# Side-chain changes in a minibinder against an archaeal peptidase A2 domain

The target, a peptidase A2 domain-containing protein from a Candidatus Woesearchaeota archaeon: MPSFKYQEGKSLLFETIKRPLIELEIYSEKSGKWIAISDVLADTGADICLLPRFIGDLLVGKVTTGTYKEIRGIVPNTFLNGYIHKLKIKIANYEFIAPVFIADSDNVTPILGRNESLDLFKACFDGEITNIEEK

The starting 71-residue minibinder: MSDDPFKNFSIIARRARDEDGREVLQFRIEFEDSDGKREAHEFILRDGEVIEGPNMSVSEAVDFILEQLSQ

In silico complex, binder last:
Amino acid sequence: MPSFKYQEGKSLLFETIKRPLIELEIYSEKSGKWIAISDVLADTGADICLLPRFIGDLLVGKVTTGTYKEIRGIVPNTFLNGYIHKLKIKIANYEFIAPVFIADSDNVTPILGRNESLDLFKACFDGEITNIEEK
Amino acid sequence: MSDDPFKNFSIIARRARDEDGREVLQFRIEFEDSDGKREAHEFILRDGEVIEGPNMSVSEAVDFILEQLSQ
């Protein structure tokens, strides 16, 4: 089963912090090829997978054909707008279809969220390694 | 076995900081061209614009990448 070493990154609060970043592939319907994406945050606190618009434009013909949603930000009266698409994702040769929120912004990084995605696995996070196993 | 998808074409998106400490998204593509030479191109995006990399719009960068994927 795949394991991913935590990656060190910059933190506003702690100078540096290790994060549970993983690697995955997403099938691009637009090109007919799998696109490998690194440094995806495995996030048990996220309801849904998240991608920046730039990556979404590489994956689907029209991002705007997805289901439009607004996600209210932590700062009052801020919103992240986007479109939900069902996409084929592959982690270590295990393929699944997941809803993915493609943000109408390039100022977000990729997240592997829970619904029909991370929750399909037994995931272990020990501060150094993320293990993702089939149930 | 040499049919690794990451070997043919891969995309890395990372949070980074510019010279002013402002967060940016660093986007890097890697692929083998038709001559078998490994190429890499790097785009840094800020506020929906390419601020480092080829002199092009975000839309033009998408089209460039899609052309590389089609090979």

The binder's first strand pairs with the target's backbone at Ala36 and Ser38. Its helix and second and third strands cover a hydrophobic patch formed by target Phe54, Ile55 and Leu58, beside a target loop running from Asp106 to Pro110.

Every structure and outcome here is a computed prediction, not a laboratory measurement. Each step mutates the parent sequence, meaning the best design so far, and is compared with it. Mutations always refer to the binder.

## The edges of the site

For the Pro5→Val + Arg17→Gln variant, the predicted interface is about as good as the starting one. Binder position 5 has no lasting contact either way, and Gln17 gives up only a glancing touch on target Leu12. The parent sequence stays.

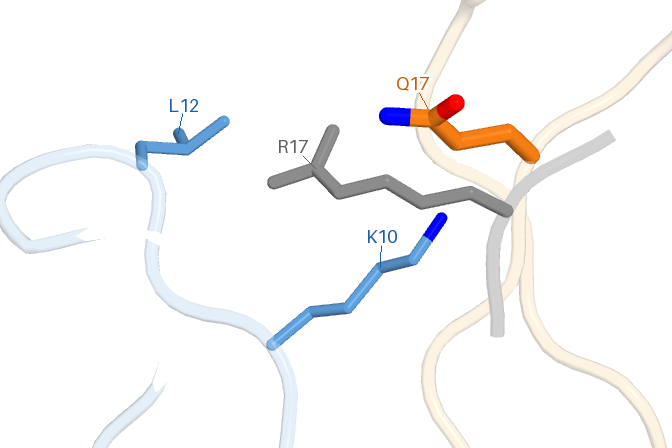
Arg17→Gln near target Lys10 and Leu12, with the old side chain gray, the new one orange and target residues blue. Here and below, any dashes link polar atoms that lie close in one sampled model; a bond that most other predictions lack is treated as absent in the text.

With Phe9→Tyr + Leu69→Phe, the binder is predicted to grip the target less well, and both are dropped. In the parent sequence, Phe9 grazes target Ala36, while Leu69 rests on target Ser31 and Ile35 and makes a backbone hydrogen bond to Lys33. The variant cannot be placed reliably, so crowding by a ring at 69 is only a guess.

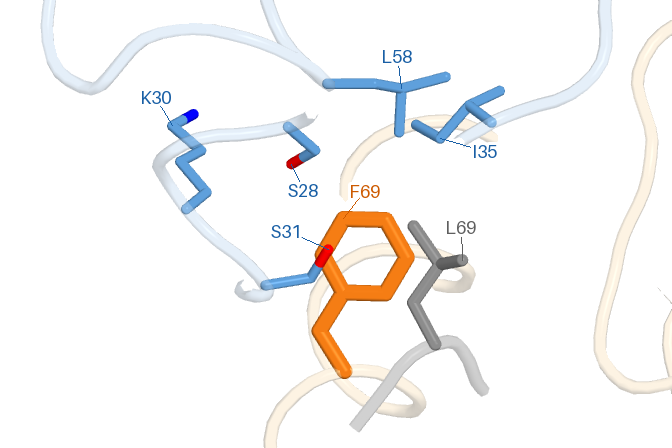
Leu69→Phe with target Ser28, Lys30, Ser31, Ile35 and Leu58.

If Phe6→His + Arg15→Ala were made, binding would probably be little changed. Binder position 6 trades faint contacts with target Glu25 and Ala36 for one with Lys33. Ala15 settles against target Thr109, which arginine only brushed, and binder Arg17 meets target Leu12. Neither mutation is kept.

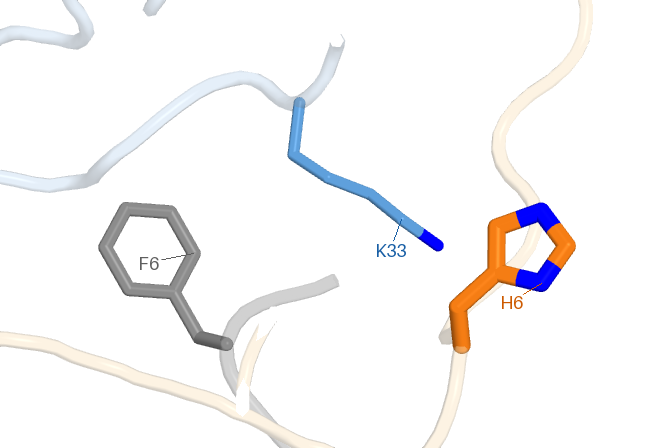
Phe6→His near target Lys33, with the old binder laid onto the new pose.

## The target loop and the paired strands

In the Leu25→Met + Glu67→Asp variant, predicted binding is far stronger, and this becomes the parent sequence. Leu25 lay against target Pro52, whereas Met25 runs along target Asp106, Asn107, Val108 and Thr109. Binder Arg15 also gains a hydrogen bond to target Asn107. Position 67 stays off the interface, so a flexible methionine following the loop is the likelier explanation, though it is not tested alone.

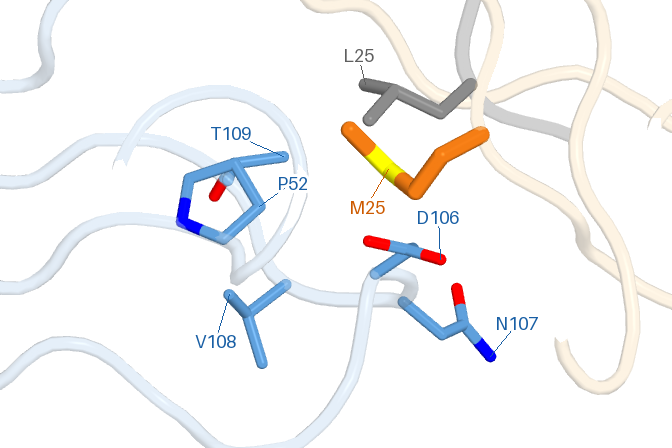
Leu25→Met with target Pro52 and Asp106 to Thr109.

Ser10→Lys + Asp35→Ser likely leaves complex formation unaffected, and is not adopted. Lys10 keeps serine's contact with target Ala36, reaches Ser38 and forms a salt bridge with Glu23, but binder Ile12 loses target Ser38. Binder position 35 makes no steady contact. An exposed salt bridge may gain little over its charges' interactions with water.

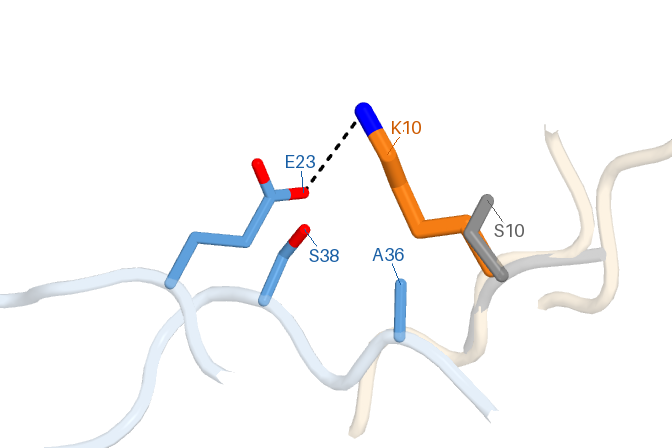
Ser10→Lys with target Glu23, Ala36 and Ser38.

If Ile11→Val + Met25→Val + Leu66→Ile goes ahead, the parent sequence is expected to remain by far the better binder. Val11 preserves the strand pairing but no longer reaches target Ile35. Val25 and Ile66 touch the same target residues as their predecessors, while binder Arg15 loses its bond to target Asn107. Shorter side chains at 11 and 25 may fit more loosely.

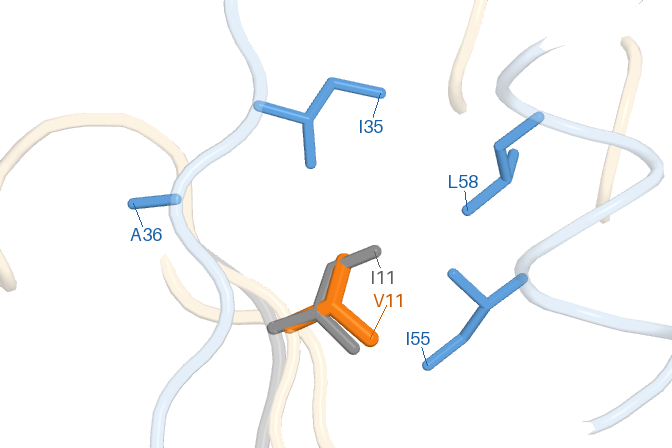
Ile11→Val with target Ile35, Ala36, Ile55 and Leu58.

For the Ser10→Lys + Arg15→Pro + Leu69→Met variant, the modelled interface binds better, and all three carry forward. Lys10 again pairs with target Glu23, Pro15 exchanges the Asn107 hydrogen bond for contact with target Thr109, and Met69 keeps leucine's partners. Binder Ile12 loses target Ser38, and Met25 loses target Asp106. The salt bridge brought no gain earlier, so a stiffening proline or a more adaptable methionine may contribute.

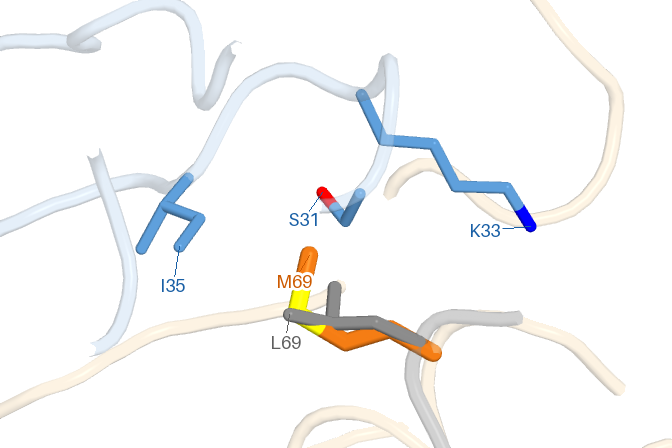
Leu69→Met with target Ser31, Lys33 and Ile35.

## The hydrophobic patch and its surroundings

With Phe6→Tyr + Ala61→Phe, the computed grip weakens, and the pair is discarded. Tyr6 loses a faint contact with target Lys33. Phe61 meets target Phe54 as alanine did, but its neighbors rearrange: binder Ile29 and Phe43 gain that ring, Val58 and Ile65 lose it, and Val62 leaves target Leu58. The added bulk may lever the helix away.

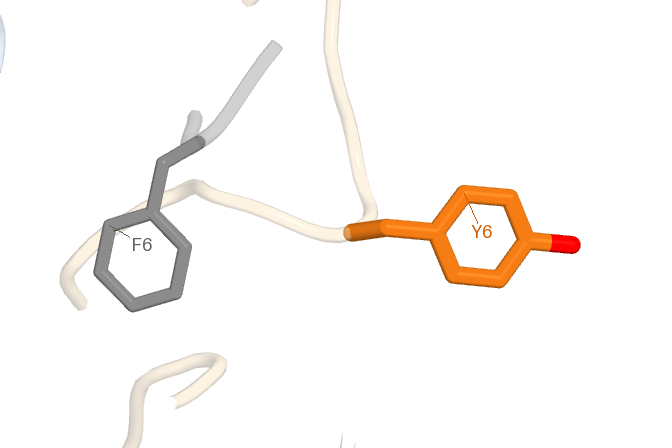
Phe6→Tyr, with the old binder laid onto the new pose and no target residue close enough to draw.

If Ser2→Phe + Met25→Phe + Met69→Leu were made, binding would probably be badly compromised, so the parent sequence stands. Position 2 remains free, and Leu69 retains methionine's contacts. Phe25 adds target Pro52 and Asp106 to its partners, yet binder Leu45 loses target Phe54. A rigid ring may suit the loop poorly despite touching more of it.

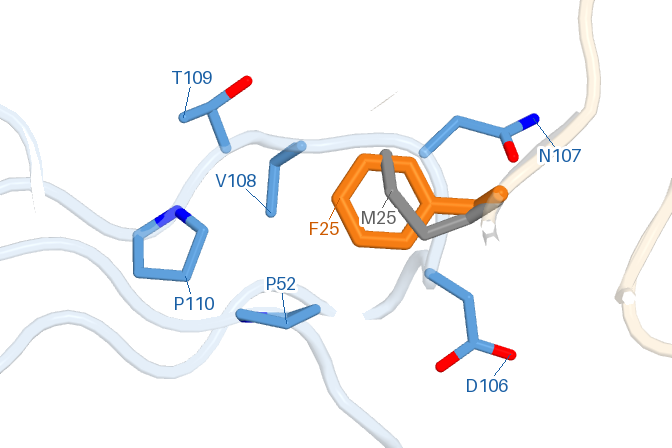
Met25→Phe with target Pro52 and Asp106 to Pro110.

In the Val24→Ile + Phe27→Val variant, predicted binding is much weaker, and neither is retained. Position 24 only skims target Asn107 either way. Phe27 spans target Pro52, Phe54, Ile55 and Asp106, but valine reaches only Phe54, probably leaving a hollow. The binder shifts, making some new contacts while its Phe9 loses backbone pairing with target Ala36, Ile11 leaves target Ile55 and Met25 leaves target Thr109.

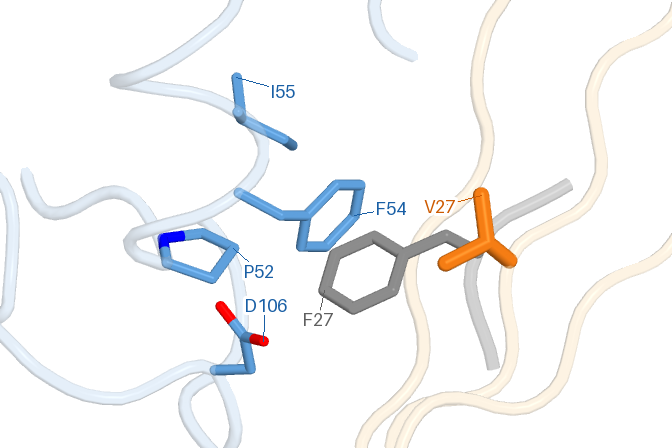
Phe27→Val with target Pro52, Phe54, Ile55 and Asp106.

Pro54→Gly + Phe64→Trp likely favors complex formation, and gives the new parent sequence. Neither binder position touches the target steadily before or after, although binder Phe43 now meets target Phe54. A freer loop or altered helix packing could help indirectly, but the contacts do not settle the cause.

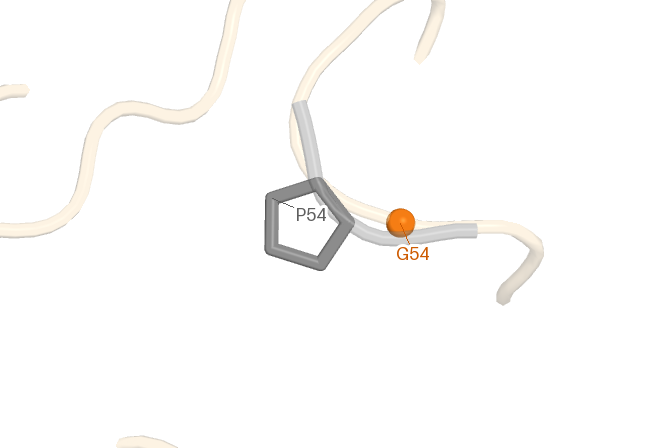
Pro54→Gly, with no target residue close enough to draw.

## The binder's second strand and its neighbors

If Val24→Ile + Gln26→Ile + Phe27→Val goes ahead, the parent sequence is predicted to stay far ahead. Ile24 still grazes target Asn107, position 26 makes no lasting contact, and Val27 holds only target Phe54. Binder Met25 moves from target Val108 to Pro52 and Asp106, apparently without compensating. Binder Ile11 and Ala13 lose target Ile55 and Pro110, respectively.

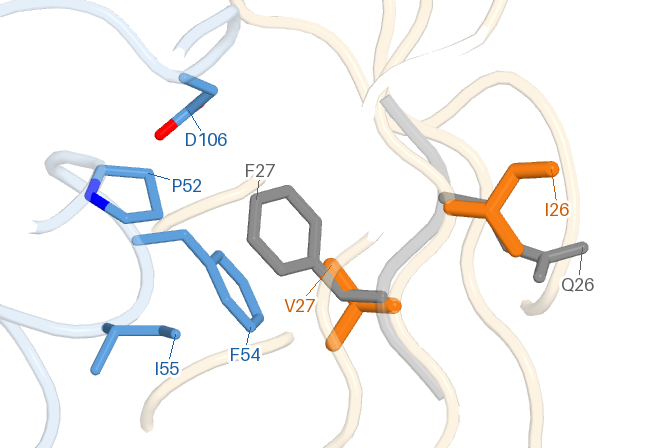
Phe27→Val and Gln26→Ile with target Pro52, Phe54, Ile55 and Asp106.

For the Val24→Ile + Phe27→Val + Gln68→Val variant, the modelled interface binds far worse, and the set is rejected. Position 68 is clear of the target in both forms. Val27 again keeps only target Phe54, and binder Phe9, Ile11 and Met25 once more lose target Ala36, Ile55 and Thr109, respectively.

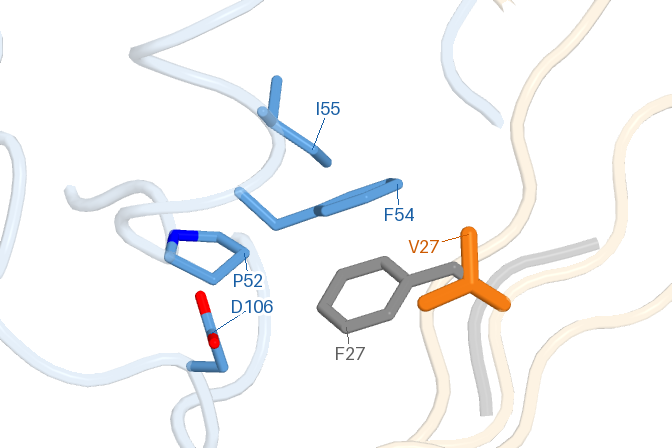
Phe27→Val with target Pro52, Phe54, Ile55 and Asp106.

With Val24→Ile + Gln68→Val, the binder is expected to hold the target less well, so these too are left behind. The contacts are unchanged and do not explain the decline. It is smaller than in the previous step, which differs only by Phe27→Val, so removing that ring carries a predicted cost of its own.

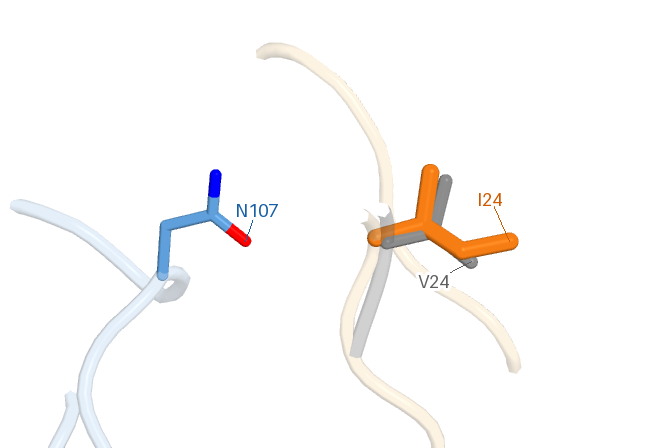
Val24→Ile beside target Asn107.

If Ala16→Ser + Ile29→Val were made, binding would probably be about the same. Neither position engages the target before or after, and binder Ile11 gains contact with target Phe54 without evident benefit. The parent sequence is unchanged.

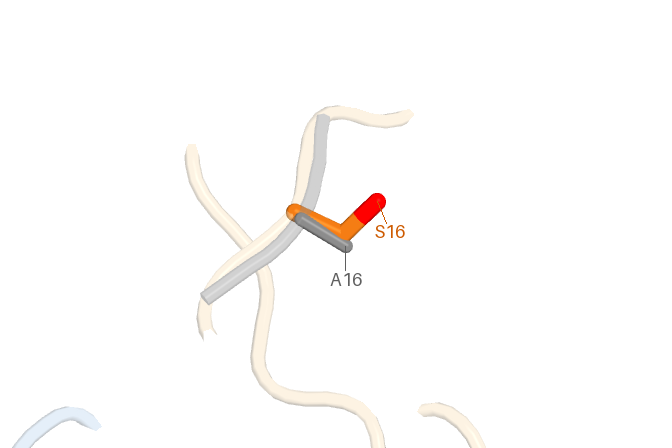
Ala16→Ser, with no target residue close enough to draw.

In the Glu23→Pro + Phe27→Asn variant, computed binding is far weaker, and both are abandoned. Binder position 23 loses a slight touch on target Asn107, and Asn27 keeps only target Phe54. A small polar amide seems a poor filler for this hydrophobic space, and proline may also distort the strand.

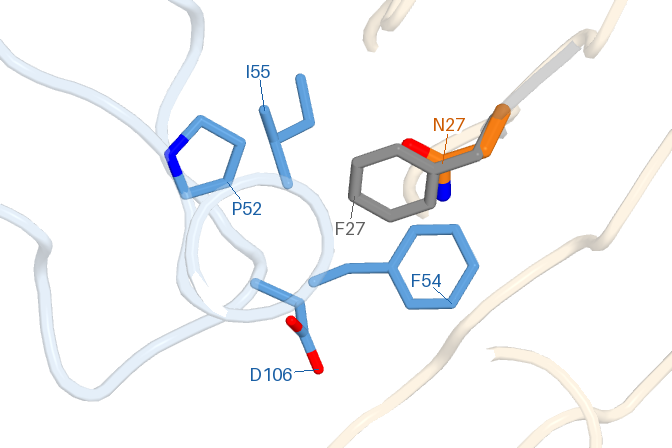
Phe27→Asn with target Pro52, Phe54, Ile55 and Asp106.

Phe6→Tyr + Ile11→Leu + Met25→Ile likely disfavors complex formation strongly, and is not taken up. Tyr6 loses phenylalanine's contact with target Glu23. Leu11 keeps the backbone pairing and target Ile55 but swaps Ile37 for Ile35 and Leu58, while Ile25 touches the same loop residues as methionine. Altered branching may spoil the fit at either position.

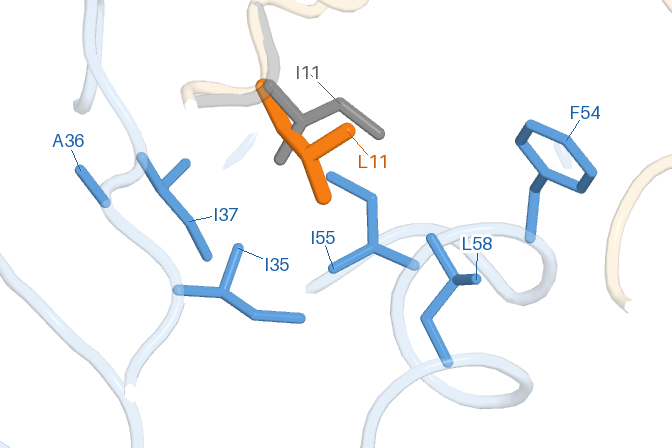
Ile11→Leu with target Ile35, Ala36, Ile37, Phe54, Ile55 and Leu58.

If Phe27→Val + Glu39→Tyr goes ahead, the parent sequence is again predicted to be the better binder. Binder position 39 stays out of contact, and Val27 retains only target Phe54. Binder Ala13, Met25 and Phe43 lose target Pro110, Thr109 and Phe54, respectively, which new contacts with target Lys33 and Asp39 apparently cannot offset.

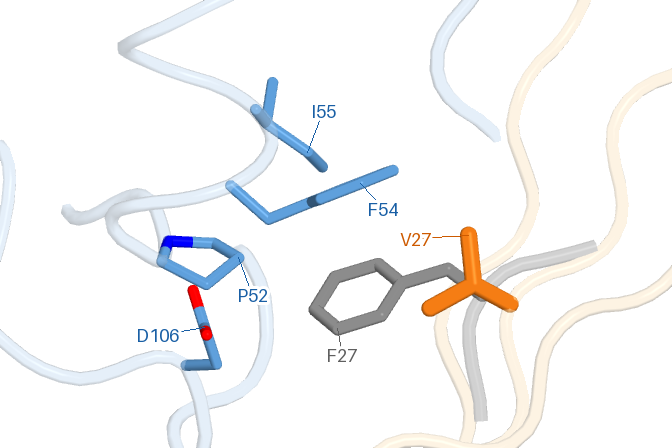
Phe27→Val with target Pro52, Phe54, Ile55 and Asp106.

## What the target wants

The best design carries Ser10→Lys + Arg15→Pro + Leu25→Met + Pro54→Gly + Phe64→Trp + Glu67→Asp + Leu69→Met. It has a confidently modelled interface and is predicted to bind far better than the start.

Its sequence: MSDDPFKNFKIIARPARDEDGREVMQFRIEFEDSDGKREAHEFILRDGEVIEGGNMSVSEAVDWILDQMSQ

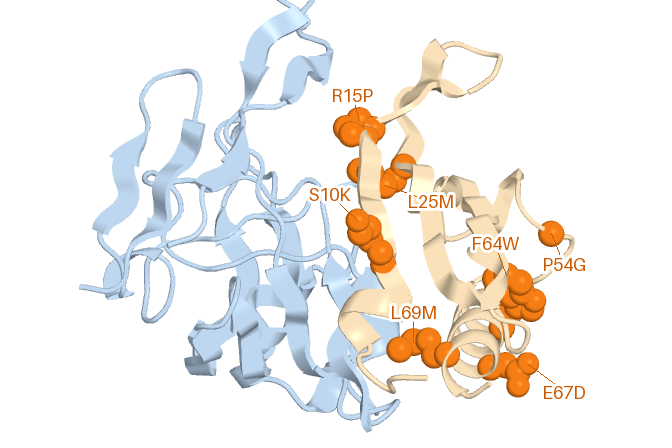
The final complex, with the target pale blue, the binder pale orange and side chains that differ from the start as orange spheres.

The predictions favor a large aromatic side chain at binder position 27, spanning target Pro52, Phe54, Ile55 and Asp106. Around it, binder Phe43, Leu45, Val58, Ala61, Val62, Ile65 and Leu66 give hydrophobic cover to target Phe54 and Leu58. At binder position 25 they favor flexible, unbranched methionine along target Asn107 to Thr109.

The favored first strand pairs with target Ala36 and Ser38, keeps isoleucine at 11 and proline at 15, and presents Lys10 and Arg14 to target Glu23 and Asp39. Binder Met69 covers target Ser31 and Ile35.

Above all, the predictions argue against a small or polar residue at binder position 27. They also caution against valine, isoleucine or phenylalanine at 25, valine or leucine at 11, and phenylalanine at 61 or 69, although each of these appears only alongside other mutations.